# Fitting a nanobody to a STAS/SEC14 domain-containing protein

The target is a STAS/SEC14 domain-containing protein from Hyphobacterium. The site spans helices and loops, where charged side chains, small polar groups and exposed backbone lie beside hydrophobic ones. A binder has to cover this mixed surface while replacing the hydrogen bonds that its polar groups would otherwise make with water. Every structure and binding change here is a model's prediction, not an experimental observation.

Target sequence: MASGANVTFRVDKSIIDLPGIFQACLLGSNDYRVSIENAQTLVRRFSTAPLNGVILDYSGCTLGHTMQQYNDIAATFGDGLPDGLPFAYVFNEKQVAHVLFMTRLLTGKSLQARAFPSMEEAHAWIIPAAGLYRENREQAA

Starting nanobody: QVQLVESGGGLVQAGGSLRLSCAASGFTFSSRAVYWYRQAPGKEREWVAAIHSSGSRKEYADSVKGRFTISRDNAKNTVYLQMNSLKPEDTAVYYCYVNLRGPYWGQGTQVTVSA

Co-folded model of the target and the binder:
Amino acid sequence: MASGANVTFRVDKSIIDLPGIFQACLLGSNDYRVSIENAQTLVRRFSTAPLNGVILDYSGCTLGHTMQQYNDIAATFGDGLPDGLPFAYVFNEKQVAHVLFMTRLLTGKSLQARAFPSMEEAHAWIIPAAGLYRENREQAA
Amino acid sequence: QVQLVESGGGLVQAGGSLRLSCAASGFTFSSRAVYWYRQAPGKEREWVAAIHSSGSRKEYADSVKGRFTISRDNAKNTVYLQMNSLKPEDTAVYYCYVNLRGPYWGQGTQVTVSA
């Protein structure tokens, strides 16, 4: 039997320095346990660095979680990320229902969540949104 | 107006136990995950444990799994950290943390574990 139970999964991470956006491109089979651990790690990153936006590009991975699993992931982000944080999903055409459900969950958790069919469109939205978020947070401090 | 106040720290012998509390005010406590961090002298602050808003999901750093238990009482706006089988390497200032519109830290409570 080939080792197909754990299909290779990779996350390519980067920071858009100005205005401070965490970007991850997820590739391969996206196991629920790994997704929860990645969500927890992302949330904890905000304890040491004041990030102003998040992009998760799921277009290169599978999205096959149950509705309860999506609720758990959304709760992890909503419980731990700051209110109003710009949050962009990037999706492929087979993922529309999943990302729309997820953005509804995140919006219900007070995140500024949107989904885009390309990284280019996500950047066009999130860079200005994160810039404004950063300015508002710094003025409130 | 946001306040996090840790208590319950102290001096204890190795193998002993302590229970830390974090009293929260100024925000909707029941909607937020709460985290414990610790910082030993000369080291960076490190994550210890987390509890989700419902209280049903809990996470622990590998170094404390099986020895520490996090819990919450939403009616009292309080998170607890039960620390059993304490080791000298657990000596640190323990902080509770929430993220609202930014990071909020308590003042910390000192835990000292003597050999």

Numbering runs sequentially along each chain, without an antibody numbering scheme. Mutations always refer to the nanobody, whose three binding loops are CDR1, CDR2 and CDR3.

## 1. E59I and Y97F

Combining E59I in CDR2 with Y97F in CDR3 is predicted to diminish binding greatly. Glu59 hydrogen-bonds to and packs against the target's Gln40, while Tyr97 rests on the target's Ser47. Both mutations remove polar groups beside polar partners, a plausible cost. The variant has no reliable pose, however, so its contacts are unknown and neither mutation can be singled out.

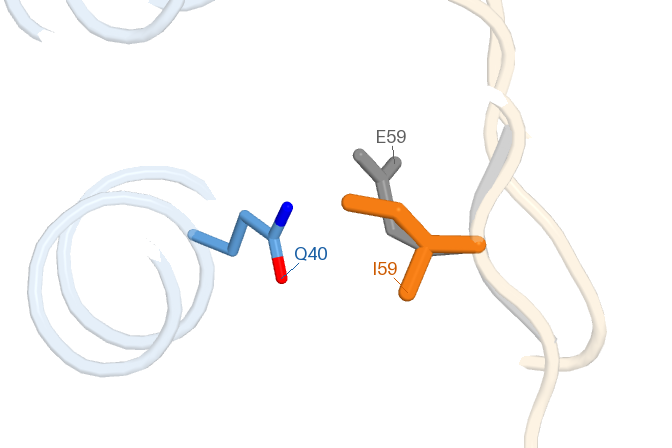
E59I near the target's Gln40, laid onto the earlier pose, with the old side chain gray, the new one orange and target residues blue. Throughout, dashed lines are the polar contacts of just the one model drawn; a bond that most other predictions lack is treated as absent in the text.

## 2. S53R and Y97M

With S53R and Y97M, the variant is far inferior to the starting design by the score. In CDR2, Ser53 hydrogen-bonds to the target's Asp79 through both backbone and hydroxyl. Arginine complements aspartate in charge but may be too long here, and methionine removes the ring lying against the target's Ser47. No dependable pose emerges to test either idea.

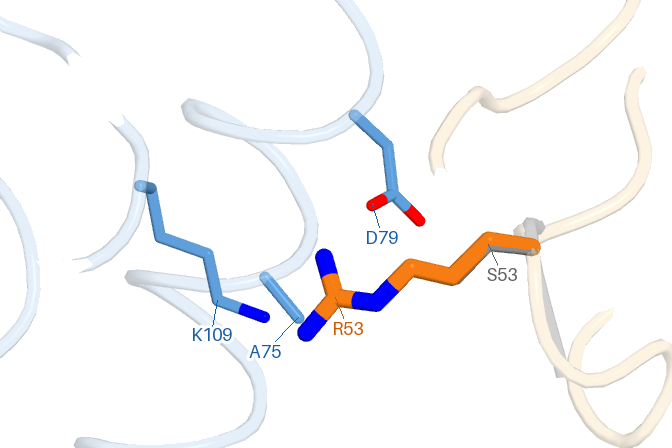
S53R overlaid on the earlier pose near the target's Ala75, Asp79 and Lys109.

## 3. S53R and R101F

Pairing S53R with R101F in CDR3 sharply diminishes predicted binding. Arg101 only grazes the target's Pro82, Asp83, Tyr133 and Arg137, so the loss of Ser53's hydroxyl is the more obvious suspect, though the complex cannot be modelled with confidence.

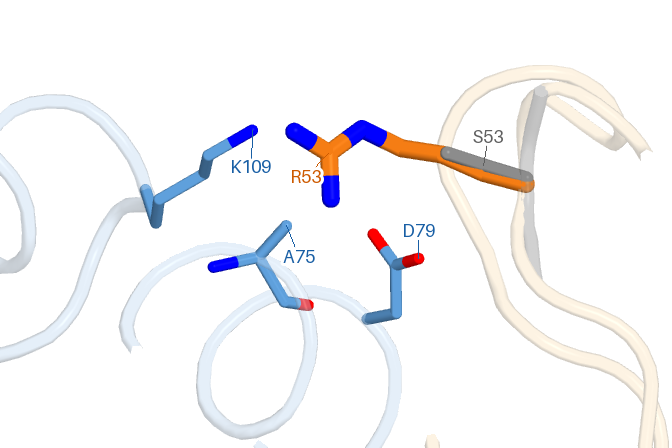
S53R on the earlier pose, with the target's Ala75, Asp79 and Lys109.

## 4. H52Y and S53Y

The CDR2 double mutation H52Y and S53Y is much inferior by the score. His52 packs on the target's Thr76, next to Ser53's bonds with Asp79. Two adjacent tyrosines may crowd this helix, but the pose is too uncertain to tell.

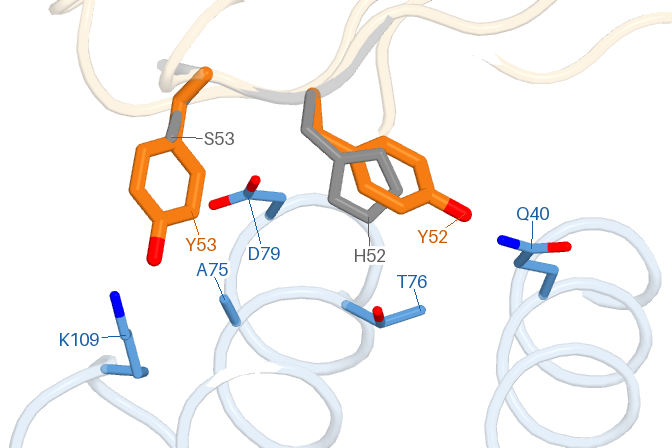
H52Y and S53Y laid onto the earlier pose near the target's Gln40, Thr76 and Asp79.

## 5. R32Q and L100G

A large drop in binding is predicted for R32Q with L100G, and no convincing pose is found. In CDR1, Arg32 forms a salt bridge with the target's Asp83 and hydrogen-bonds to the backbone of Gly78 and Leu81. Neutral glutamine cannot keep that bridge. In CDR3, Leu100 makes a backbone-to-backbone bond with the same Asp83, which glycine's flexibility might loosen.

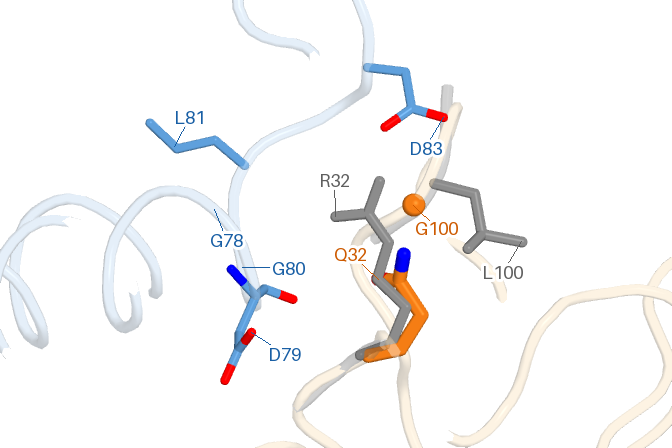
R32Q and L100G overlaid on the earlier pose beside the target's Gly78, Leu81 and Asp83.

## 6. N99G

On its own, N99G is predicted to diminish binding severely. Asn99 in CDR3 hydrogen-bonds to the backbone of the target's Gly80 and packs on Pro82. Glycine has no side chain for either job and may also slacken the loop. The variant cannot be placed reliably.

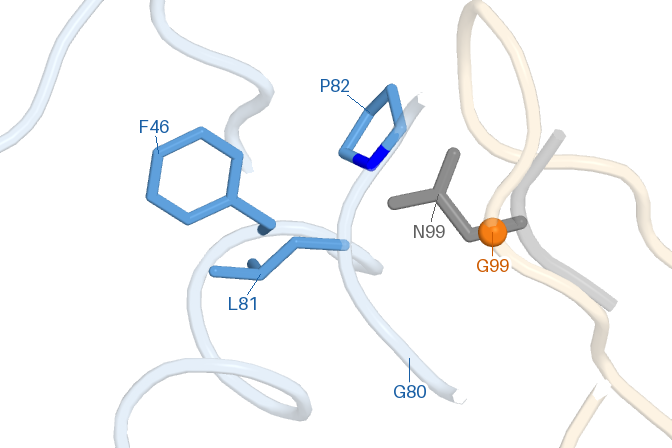
N99G with the target's Phe46, Gly80, Leu81 and Pro82.

## 7. S53R and Y97Q

The variant carrying S53R and Y97Q is far inferior by the score, again without a trustworthy pose. Glutamine gives up the aromatic face against the target's Ser47. Every replacement of Ser53 has accompanied a large loss, suggesting that Asp79 suits a small hydrogen-bonding partner, although each came with a second mutation. The starting design remains the best so far.

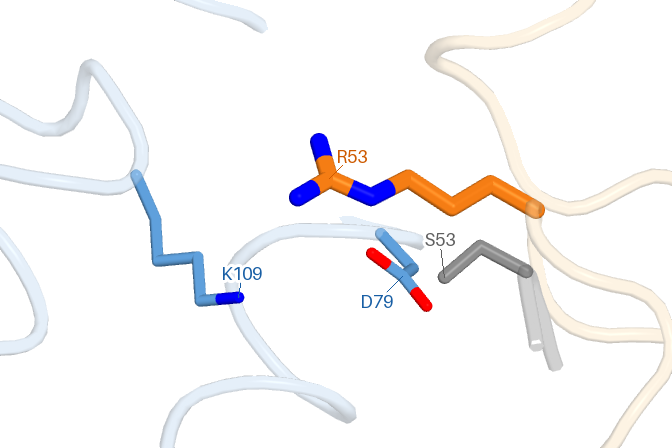
S53R near the target's Asp79 and Lys109.

## 8. H52Y

H52Y alone is predicted to boost binding. Histidine packs on the target's Thr76, whereas tyrosine also reaches Asp79. The larger ring probably covers the helix better, outweighing a lost contact between the nanobody's Tyr35 and the target's Arg44. This also points to S53Y, or the pairing, as the trouble in variant 4. The design with Tyr52 becomes the best so far.

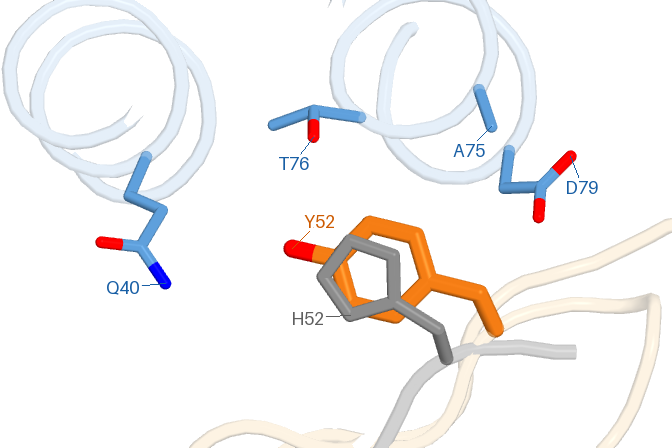
H52Y beside the target's Gln40, Ala75, Thr76 and Asp79.

## 9. G102H and P103Q

Adding G102H and P103Q in CDR3 leaves predicted binding essentially unchanged. Gly102 has no steady contact, and Pro103 merely brushes the target's Phe46 and Ser47. His102 now packs on the target's Ala141, while Gln103 packs on Phe46 and hydrogen-bonds to its backbone. These added contacts bring no clear gain, and neither mutation is kept.

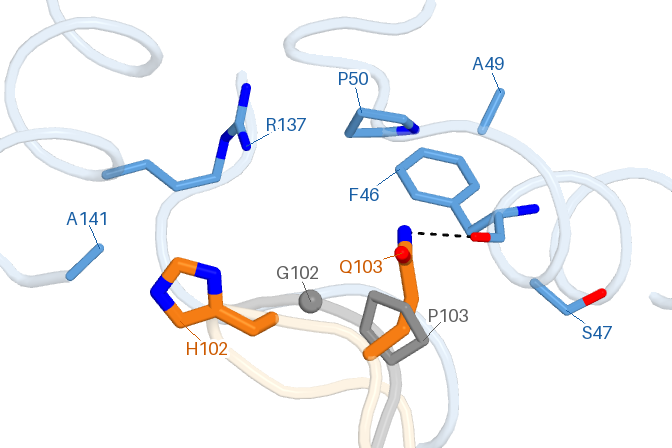
G102H and P103Q near the target's Phe46, Ser47 and Ala141.

## 10. R101L

By the score, R101L is about level with the best design so far. Arg101 here hydrogen-bonds to the backbone of the target's Asp83, while leucine only skims that residue and others nearby, including Pro82 and Tyr133. The bond seems dispensable in this design, perhaps because water can replace it. Arg101 stays.

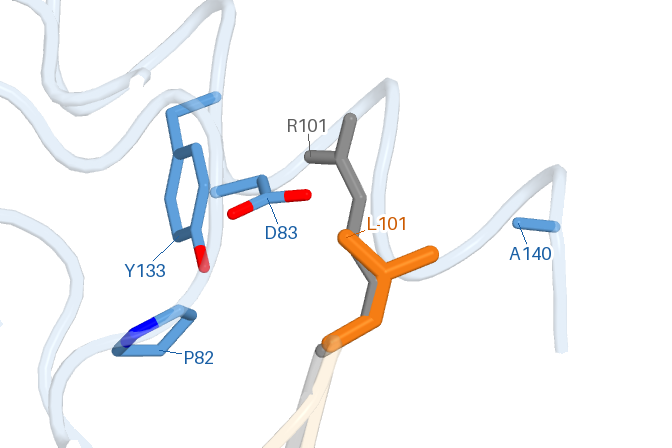
R101L with the target's Pro82, Asp83, Tyr133 and Ala140.

## 11. A33R and Y35N

Together, A33R and Y35N in CDR1 are superior by the score. Arg33 keeps alanine's packing and backbone bond with the target's Asp79 and extends over Val43 and Gly80. Tyr35 had covered Val43, whereas Asn35 makes only glancing contact with Ser47. Shrinking one side chain may make room for the other, whose methylene groups offer a packing surface.

Elsewhere, the nanobody's Tyr37 and Tyr97 gain contact with the target's Thr48, and Asn99 loses its bond to Gly80. The nanobody's Arg57 shifts from the target's Asp72 and Thr76 to Ile36. Both mutations are carried forward.

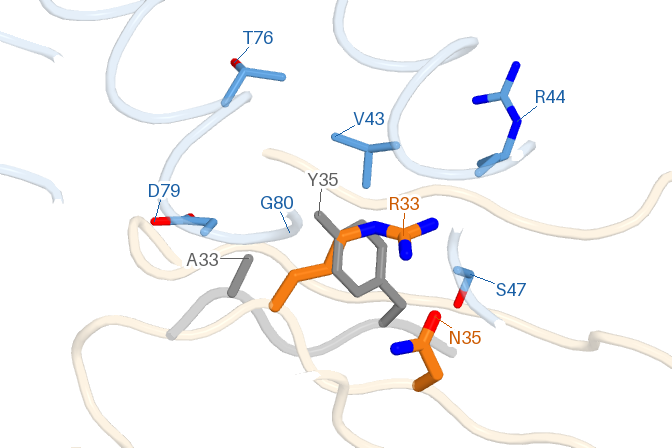
A33R and Y35N near the target's Val43, Ser47, Asp79 and Gly80.

## 12. R101L and P103Q

R101L with P103Q is predicted to diminish binding heavily, and the pose becomes uncertain. Pro103 has no steady contact to lose, but Arg101 now packs on the target's Tyr133 as well as bonding to Asp83's backbone. Both mutations appeared in neutral variants earlier, so their combination or the altered interface may be responsible.

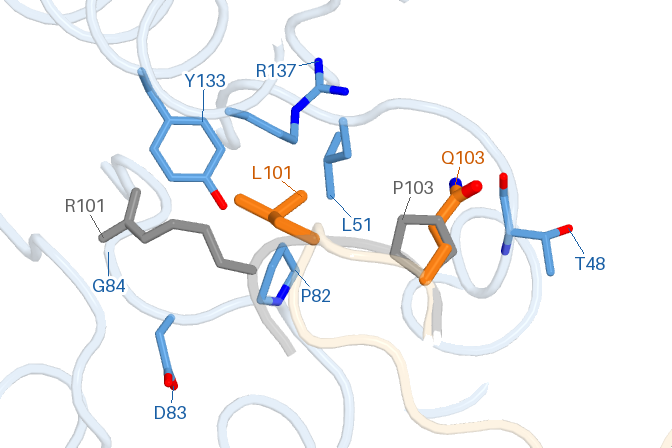
R101L and P103Q laid onto the earlier pose near the target's Thr48, Asp83 and Tyr133.

## 13. R32S and Y52F

The R32S and Y52F variant is markedly inferior by the score and yields no credible pose. Serine cannot reproduce Arg32's salt bridge to the target's Asp83 and is probably too short for its bonds to the Asp79 and Leu81 backbone. Phenylalanine keeps the ring that packs on the target's Gln40, Thr76 and Asp79 but drops the hydroxyl. Given variant 5, losing Arg32 seems the likelier cause.

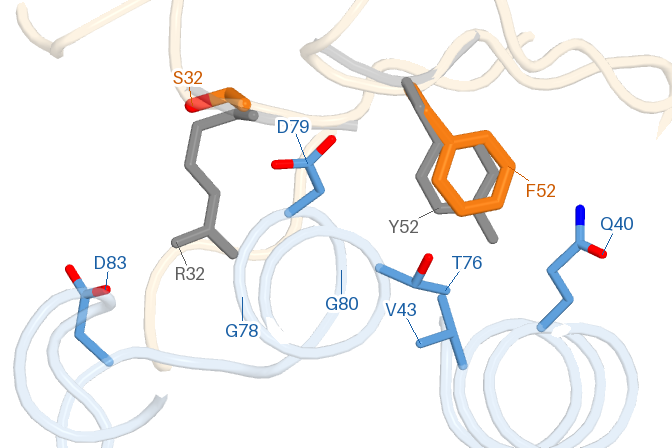
R32S and Y52F overlaid on the earlier pose near the target's Gln40, Thr76, Asp79 and Asp83.

## 14. N35L and R57Y

Predicted binding falls steeply with N35L and R57Y. Asn35 scarcely meets the target's Ser47, and Arg57 in CDR2 packs on the target's Ile36. Leucine might crowd the nanobody's Arg33, or a rigid ring might fit poorly at Ile36, but with no reliable pose the contacts do not explain the loss.

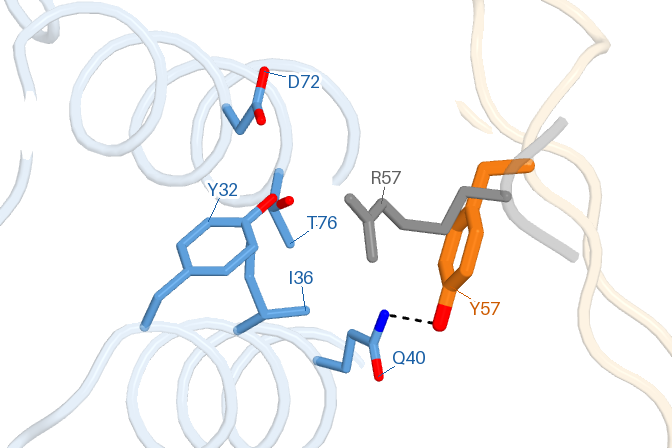
R57Y on the earlier pose near the target's Tyr32, Ile36 and Gln40.

## 15. R57M and P103Q

R57M with P103Q is predicted to boost binding. Met57 keeps arginine's contact with the target's Ile36 and adds Gln40, and a flexible, uncharged chain plausibly suits that hydrophobic spot. Unlike proline, Gln103 packs on the target's Thr48 and hydrogen-bonds to its backbone.

The gain comes despite losing two interactions, Glu59's salt bridge to the target's Arg44 and Leu100's backbone bond to Asp83. Neither mutation can take sole credit, and both enter the best design so far.

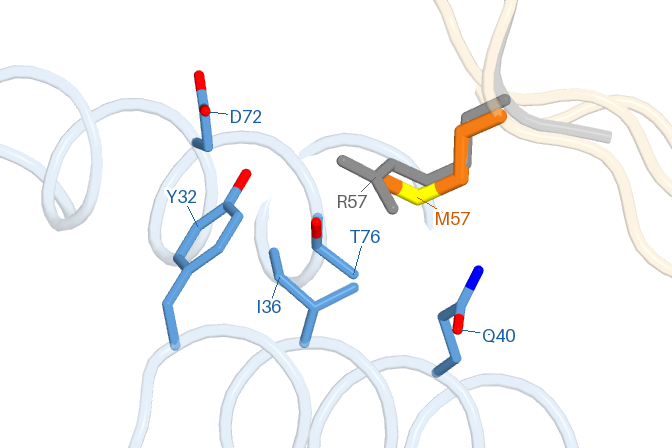
R57M near the target's Tyr32, Ile36 and Gln40.

## 16. R33A

Reverting position 33 with R33A is far inferior by the score. Alanine retains the backbone bond and packing with the target's Asp79 but loses Val43 and Gly80, and the nanobody's Arg101 loses contact with Tyr133. This isolates the value of Arg33's side chain in this design. Alanine probably sufficed earlier because Tyr35 covered Val43. Arg33 is retained.

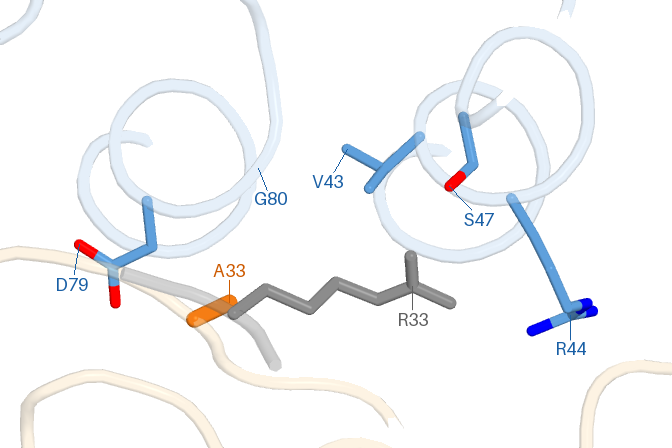
R33A beside the target's Val43, Asp79 and Gly80.

## What this target wants from a binder

The best design overall is variant 15, carrying A33R, Y35N, H52Y, R57M and P103Q. It is far superior to the start by the score, and its interface is predicted with confidence.

Final nanobody: QVQLVESGGGLVQAGGSLRLSCAASGFTFSSRRVNWYRQAPGKEREWVAAIYSSGSMKEYADSVKGRFTISRDNAKNTVYLQMNSLKPEDTAVYYCYVNLRGQYWGQGTQVTVSA

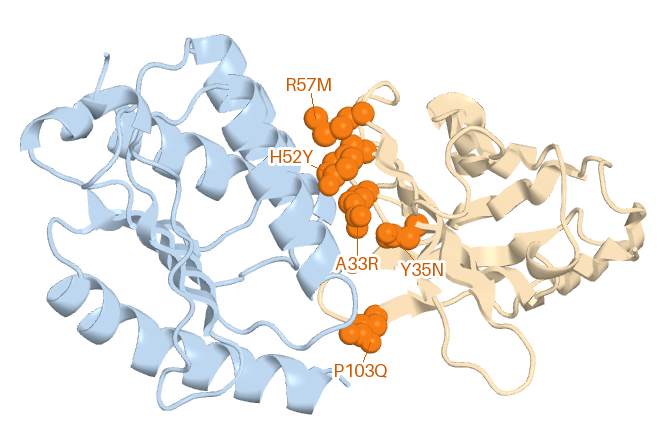
The final complex, with the target pale blue, the nanobody pale orange and side chains that differ from the start as orange spheres.

The predictions favor a close fit to the target's stretch from Gly78 to Asp83. On the nanobody, Arg32 supplies a positive charge for Asp83 and donors for the backbone, while small Ser53 hydrogen-bonds to Asp79. The best-isolated preferences are Tyr52's broad ring over the target's Thr76 and Asp79, and Arg33's long chain over Val43 and Gly80 when position 35 is asparagine.

Around this core, the favored design sets flexible Met57 against the target's Ile36 and polar Glu59 against Gln40. The nanobody's Tyr37, Tyr97, Gln103 and Trp105 provide packing and hydrogen bonds around the target's Ser47 and Thr48. Its Trp47 rests on the target's Arg44, and its Arg101 on Tyr133.

The predictions argue against cutting Asn99 to glycine or leaving the target's Val43 uncovered. With less certainty, since these mutations came in pairs, they disfavor bulk at position 53 and the replacement of Arg32 or Tyr97. They also warn against assuming that a mutation tolerated in one design will stay harmless in the next.